Side-chain swaps in a minibinder against a BrnT family toxin

The starting design was a 91-residue minibinder modelled against a bacterial BrnT family toxin. Every structure and binding effect described here was computed, and none was measured.

Target sequence: MDDGSFQWDGDKAARNVAVHGITFETARSVFRDPFALEWTDTREAYGEERYVILGMVENRLLYVVYTLRGEAIRIISARGAEPQERRRYHDDNA

Starting design: MKTKKISAKDARVSWFLPLIYITVGDRVFVIEMSLRASLEALRAVRREVRRNRLNRREAIDAQLRILAEAEGAIIRDVETGEEYELRYVKR

The binder lay with its first helix across the target. Near the start of that helix, L35 and L39 rested on target I73 and nearby residues, and R36 hydrogen-bonded to the backbone of target G70. Farther along, R43 and R46 formed salt bridges with target E38, V49 met target F35, and R50 lay against target L37 and D92. Outside this helix, binder F16, L17 and A59 touched target R32, F31 and F35, respectively.

The first variant was W15E, in the binder's second strand, where the tryptophan only grazed target R32. Predicted affinity was higher, and this became the current lead. E15 formed a salt bridge with target R32, so a charge pair replacing a marginal contact was a plausible source of the gain.

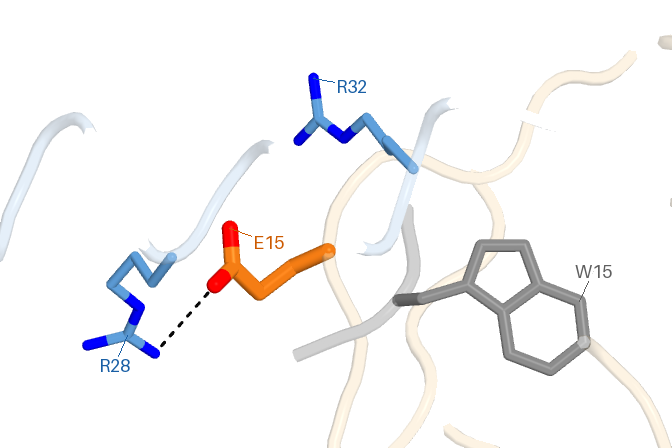
W15E near target R28 and R32, with the old binder overlaid on the new pose, the old side chain gray, the new one orange and target residues blue. In every panel, a dashed line is a polar contact in that particular model; the text counts only contacts that most of the models share.

L35Y/R46M changed two sites in the first helix. L35 had rested on target E71, A72 and I73, while R46 touched target P34 and A36, paired with target E38 and hydrogen-bonded to the backbone of target F31. The variant was a far poorer predicted binder. No reliable pose emerged. Crowding by tyrosine or loss of the arginine's polar contacts could have been responsible.

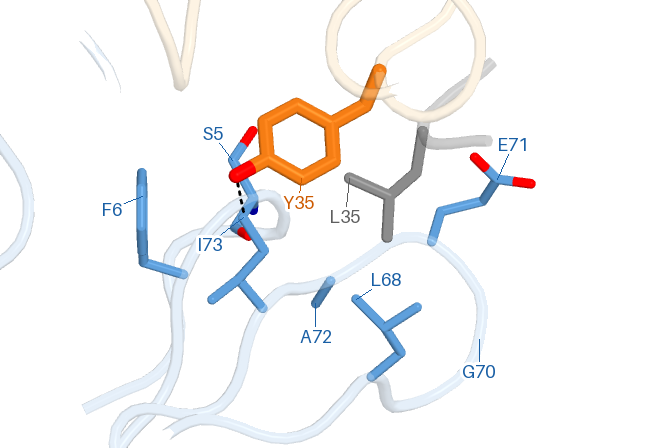
L35Y with target S5, F6, L68, E71, A72 and I73.

L35N put a small polar amide in place of the leucine lying on target E71, A72 and I73. The swap was predicted to weaken binding. N35 hydrogen-bonded to the backbone of target S5 and E71 but left target A72 and I73, suggesting that the new bonds did not repay the lost nonpolar packing.

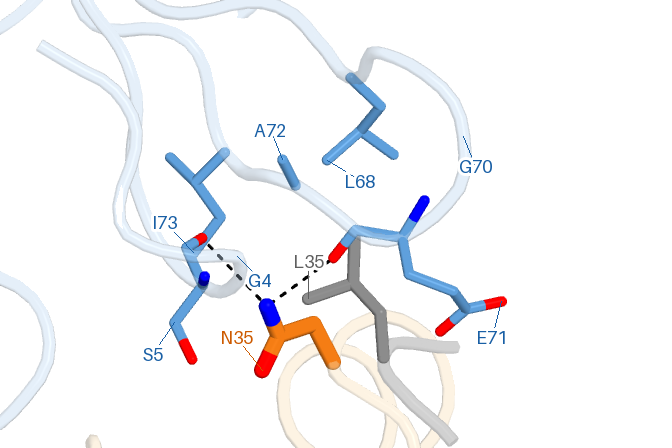
L35N among target S5, E71, A72 and I73.

L35F offered those same three target residues an aromatic ring. Predicted affinity was lower than the current lead's. The phenylalanine still touched all three, although the backbone hydrogen bond to target E71 was gone. A flat, rigid ring probably fitted this patch less well than leucine.

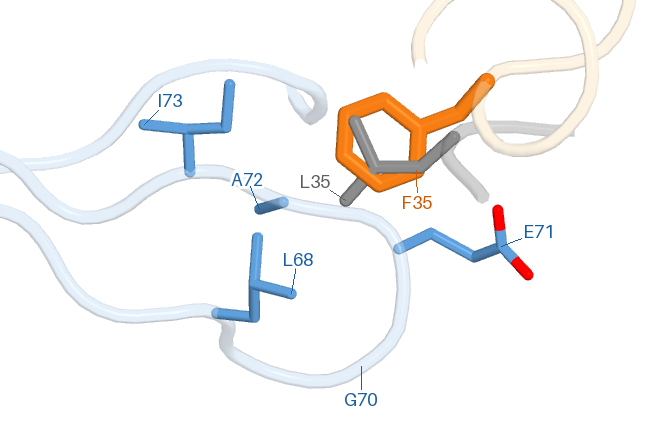
L35F beside target L68, G70, E71, A72 and I73.

R46W/L54A replaced the arginine that spanned target F31, P34, A36 and E38, along with a loop leucine that brushed target F35. This was a better predicted binder and became the current lead, with E15 retained. W46 gave up the salt bridge but lay against target F31, P34, A36, E38 and I53 and hydrogen-bonded to the backbone of target D33. Binder R50 gained contacts with target F35 and L37, and binder Q63 with target P34, while A54 stayed peripheral. An indole offers both a broad nonpolar face and a hydrogen-bond donor, which would suit this site, but this variant could not separate the two swaps.

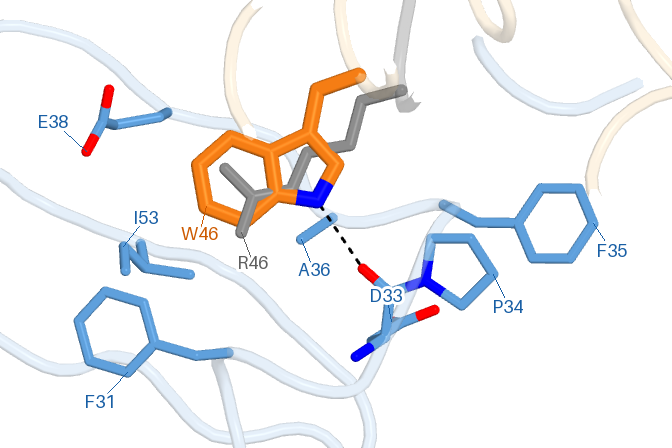
R46W with target F31, D33, P34, A36, E38 and I53.

L35V/V49L shortened the leucine on target E71, A72 and I73 and lengthened the valine on target F35, at opposite ends of the first helix. The pair was computed to be strongly unfavorable. V35 reached only target S5 and I73, while L49 added target P34. Binder F16, R50 and Q63 each lost a contact. Valine may have underfilled one site, or the longer L49 may have nudged the helix.

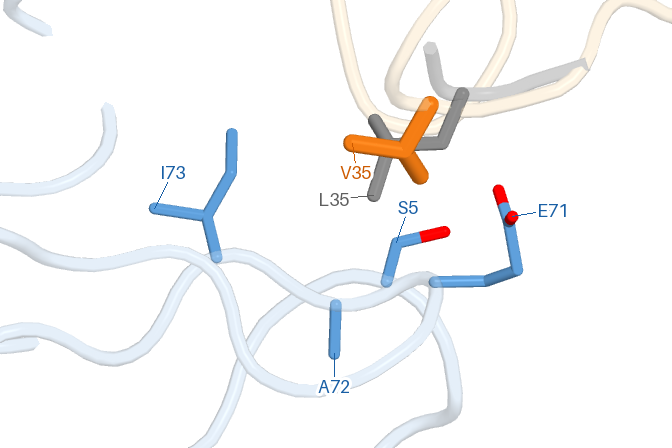
L35V near target S5, E71, A72 and I73.

P18H/N55M altered two binder loops, where P18 sat on target S5 and F6 and N55 skimmed target F35. Predicted affinity was much lower. The complex could not be placed with confidence, leaving no contacts to interpret. Proline restricts the backbone, so its removal may have loosened a contact loop, although N55M could also have contributed.

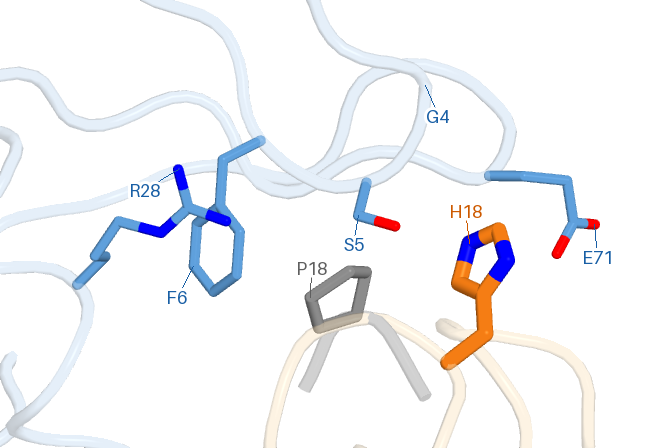
P18H with target G4, S5, F6, R28 and E71.

R53K exchanged one positive side chain for another in a binder loop that lightly touched target D91 and A94. Predicted binding was essentially unchanged, and the current lead was kept. K53 made similarly faint contacts, now including target D92, and binder R50 lost its hydrogen bond to the backbone of target F35. Either basic residue seemed acceptable at this edge.

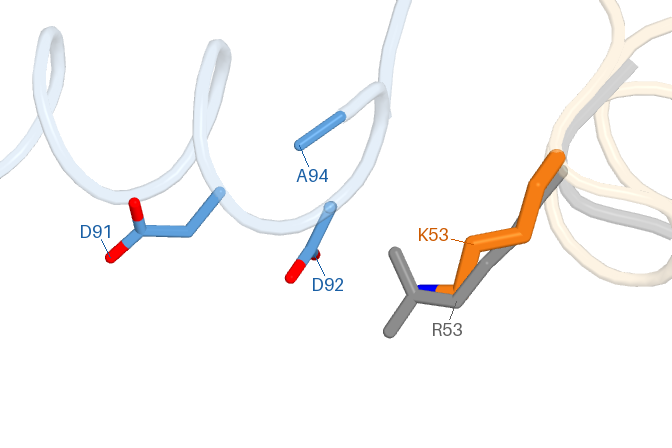
R53K beside target D91, D92 and A94.

R36Y replaced a first-helix arginine that, in the current lead, formed a salt bridge with target E71. It was predicted to weaken binding greatly. The model gave no dependable pose. Tyrosine is neutral and less flexible, and either property might have counted against it beside the glutamate.

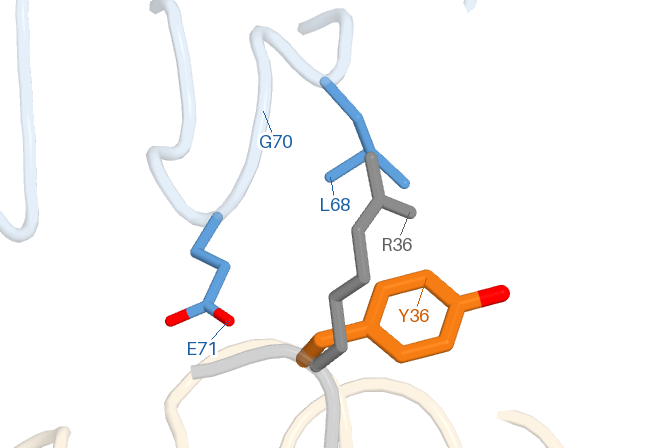
R36Y with target L68, G70 and E71.

L42H changed a leucine in the middle of the first helix that leaned on target F31. The result was a much poorer predicted binder. Its placement was uncertain, but a polar imidazole would likely be costly to bury against a phenyl ring without a hydrogen-bond partner.

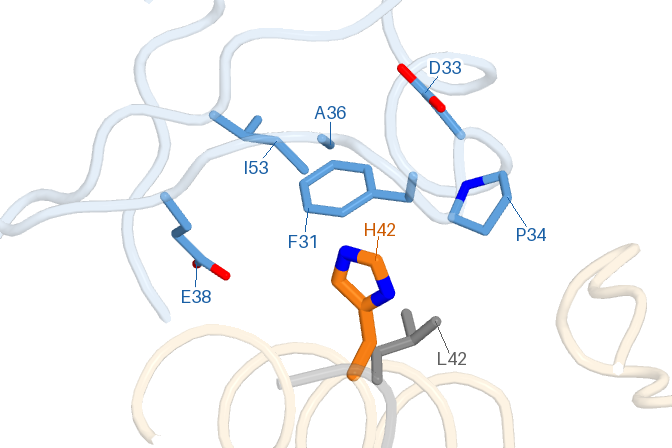
L42H near target F31, P34, A36 and I53.

L35F was tried again, now alongside W46 and A54, with the leucine still on target E71, A72 and I73. This time it was computed to be strongly unfavorable. The ring kept those contacts and added target L68, so the contacts alone did not explain the drop. As before, a mismatch in shape was possible.

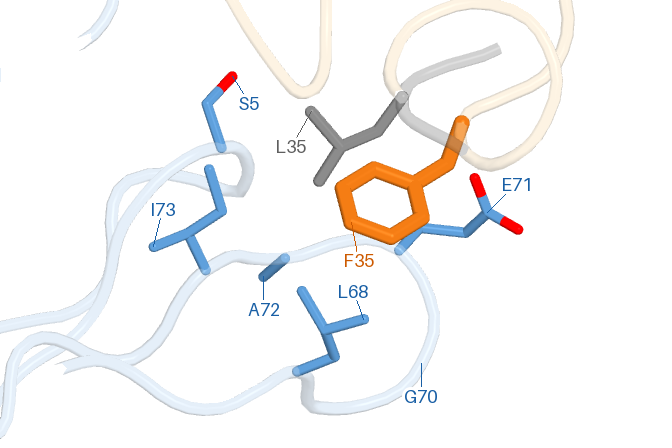
L35F among target S5, L68, E71, A72 and I73.

R36E reversed the charge of the arginine paired with target E71. Predicted affinity was far lower. No convincing pose was found. Repulsion between the glutamates was a likely factor, and together with R36Y this suggested a preference for a long, positive side chain here.

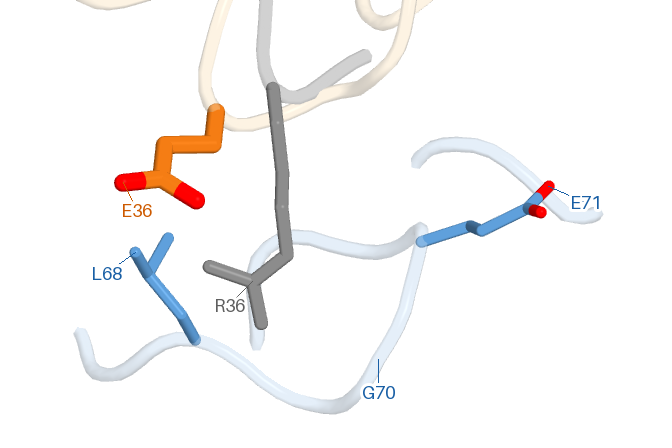
R36E beside target L68, G70 and E71.

F16V/R53A trimmed a second-strand phenylalanine lying on target F31 and R32, and the loop arginine at the fringe of target D91 and A94. The variant was a far poorer predicted binder. Neither new residue held a steady contact, and the binder shifted. Its L17 and L35 found extra contacts, but L39, L42 and R43 lost theirs with target L68, F31 and Y66, respectively. The phenyl ring may have helped to seat the binder, though its removal was not tested alone.

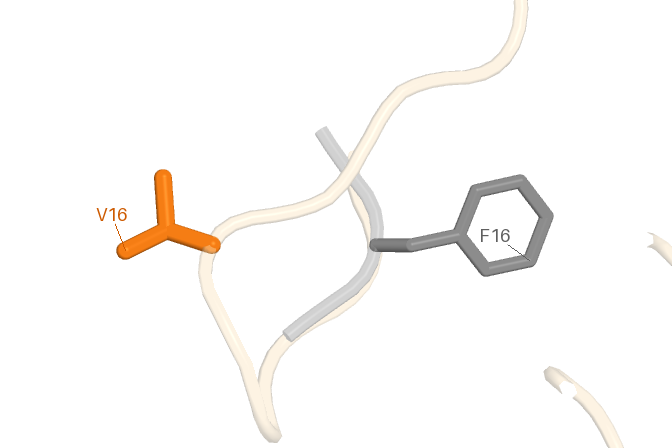
F16V with the old binder overlaid on the new pose and no target residue near enough to draw.

E15W restored the original tryptophan in place of the glutamate paired with target R32. It was predicted to strengthen binding greatly, and the variant became the current lead, keeping W46 and A54. W15 only brushed target F31 and R32, and binder L35 lost its contact with target E71, neither of which explained the gain. Since glutamate had been favored before R46W/L54A, the preference at this position apparently depended on the rest of the design.

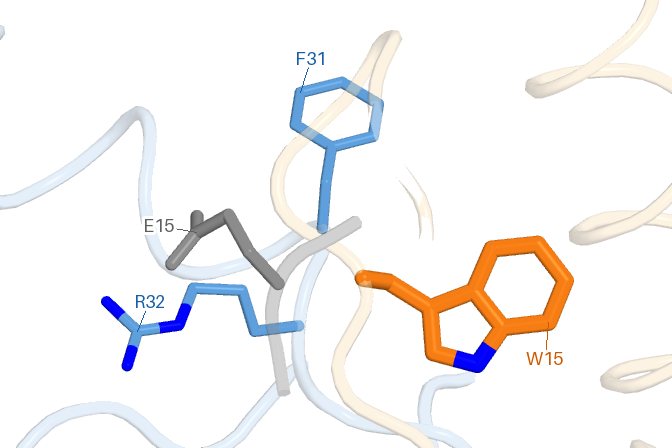
E15W next to target F31 and R32.

L35E introduced an acid where the leucine now nestled against target S5, A72 and I73. The swap was computed to be highly unfavorable. It yielded no trustworthy pose. Burying a charge against alanine and isoleucine was probably costly, in keeping with the earlier result for asparagine.

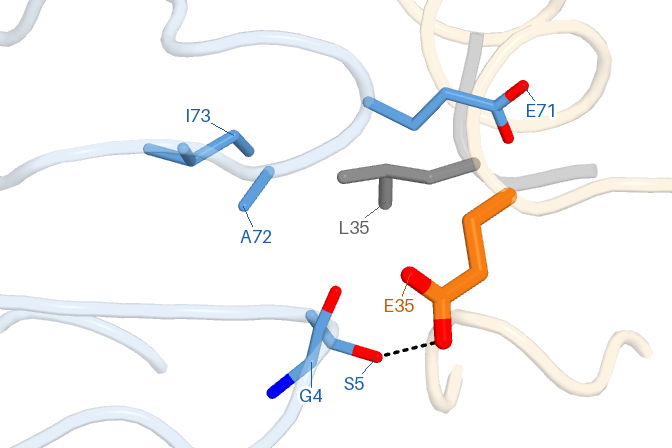
L35E with target G4, S5, E71, A72 and I73.

F16L/R43Y changed the phenylalanine resting on target R32 and the first-helix arginine that formed a salt bridge with target E38 and a hydrogen bond with target Y66. Predicted affinity was much lower. L16 still met target R32 and Y43 still bonded to target Y66, but the salt bridge was gone. Binder R50 also lost contacts with target F35, L37 and Y89, while binder R56 gained one with target F35. Leaving target E38 without its charge partner was a plausible cause, though a share for F16L could not be excluded.

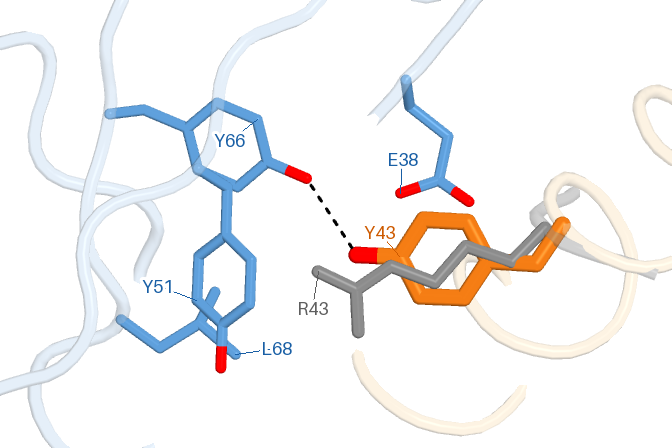
R43Y among target E38, Y51, Y66 and L68.

W46R returned arginine to the site where tryptophan covered target F31, P34, A36, E38 and I53 and bonded to the backbone of target D33. This was predicted to weaken binding sharply. No well-defined pose remained. Because A54 was left in place, the variant isolated the value of W46 in the current lead, which probably came from the indole's broad fit to a largely nonpolar surface.

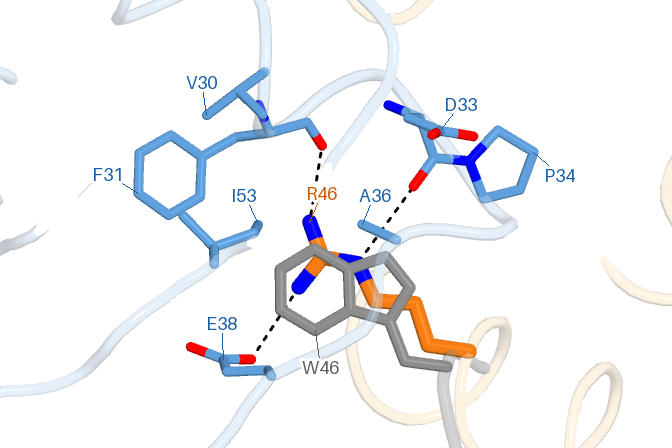
W46R with target F31, D33, P34, A36, E38 and I53.

V49T put a hydroxyl in place of one methyl of the valine touching target F35. It gave a poorer predicted binder. T49 kept that contact and hydrogen-bonded to the backbone of target P34, which binder V45 now also touched, while binder R50 and R53 lost target N93 and A94, respectively. The new bond apparently did not offset a less hydrophobic surface beside the phenyl ring.

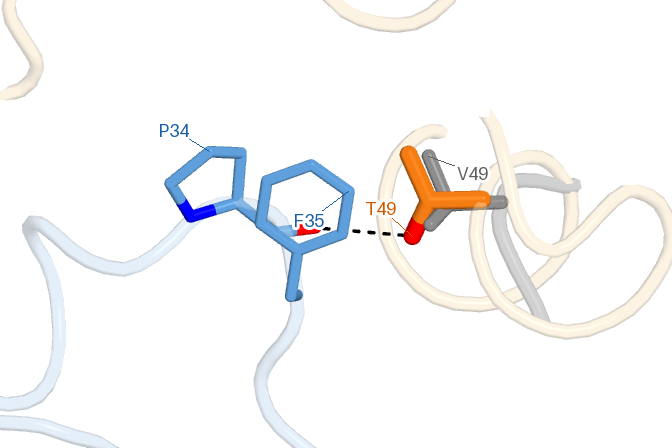
V49T beside target P34 and F35.

K5E reversed a charge in the binder's first strand, where the lysine had no lasting contact with the target. Predicted affinity stayed about the same, and the swap was not carried forward. E5 also stayed clear of the target, which likely explained the indifference, although binder R56 picked up a contact with target F35.

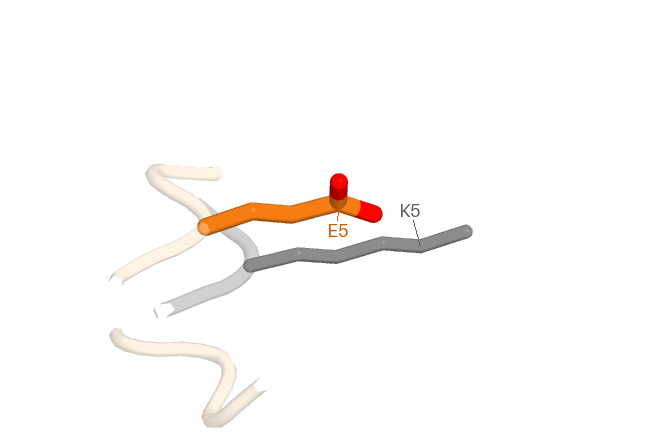
K5E, with no target residue close enough to show.

The best design overall was the one produced by E15W. It differed from the start only by R46W/L54A and was a far better predicted binder, with a confidently modelled interface.

Final design: MKTKKISAKDARVSWFLPLIYITVGDRVFVIEMSLRASLEALRAVWREVRRNRANRREAIDAQLRILAEAEGAIIRDVETGEEYELRYVKR

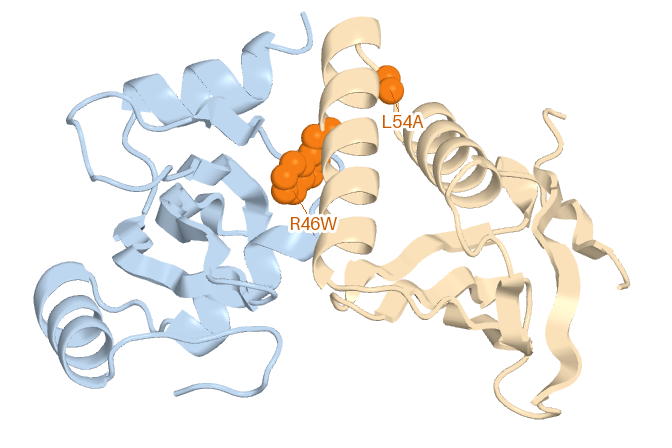
The whole final complex, with the target pale blue, the binder pale orange and the R46W/L54A side chains as orange spheres.

For this target, the predictions favor a binder helix with closely fitted nonpolar side chains and arginines near the target's acids. Binder position 46 favors tryptophan over target F31, P34, A36 and I53. Position 35 favors leucine against target A72 and I73, where aromatic, polar and acidic replacements all lowered predicted affinity, as did a double swap containing valine. Binder L42 and V49 are best kept nonpolar against target F31 and F35. Arginine is favored at position 36, near target E71 and L68, and probably at 43, beside target E38 and Y66. The case for keeping binder R43, F16 and P18 rests on double swaps only.

Away from this core, binder K5E and R53K made little predicted difference, while position 15 favored tryptophan only once R46W/L54A was present, so early swaps are worth retesting as a design changes. The predictions argue against adding bulk at position 35, removing the positive charge at 36, or trading nonpolar packing at 35 or 49 for an extra hydrogen bond.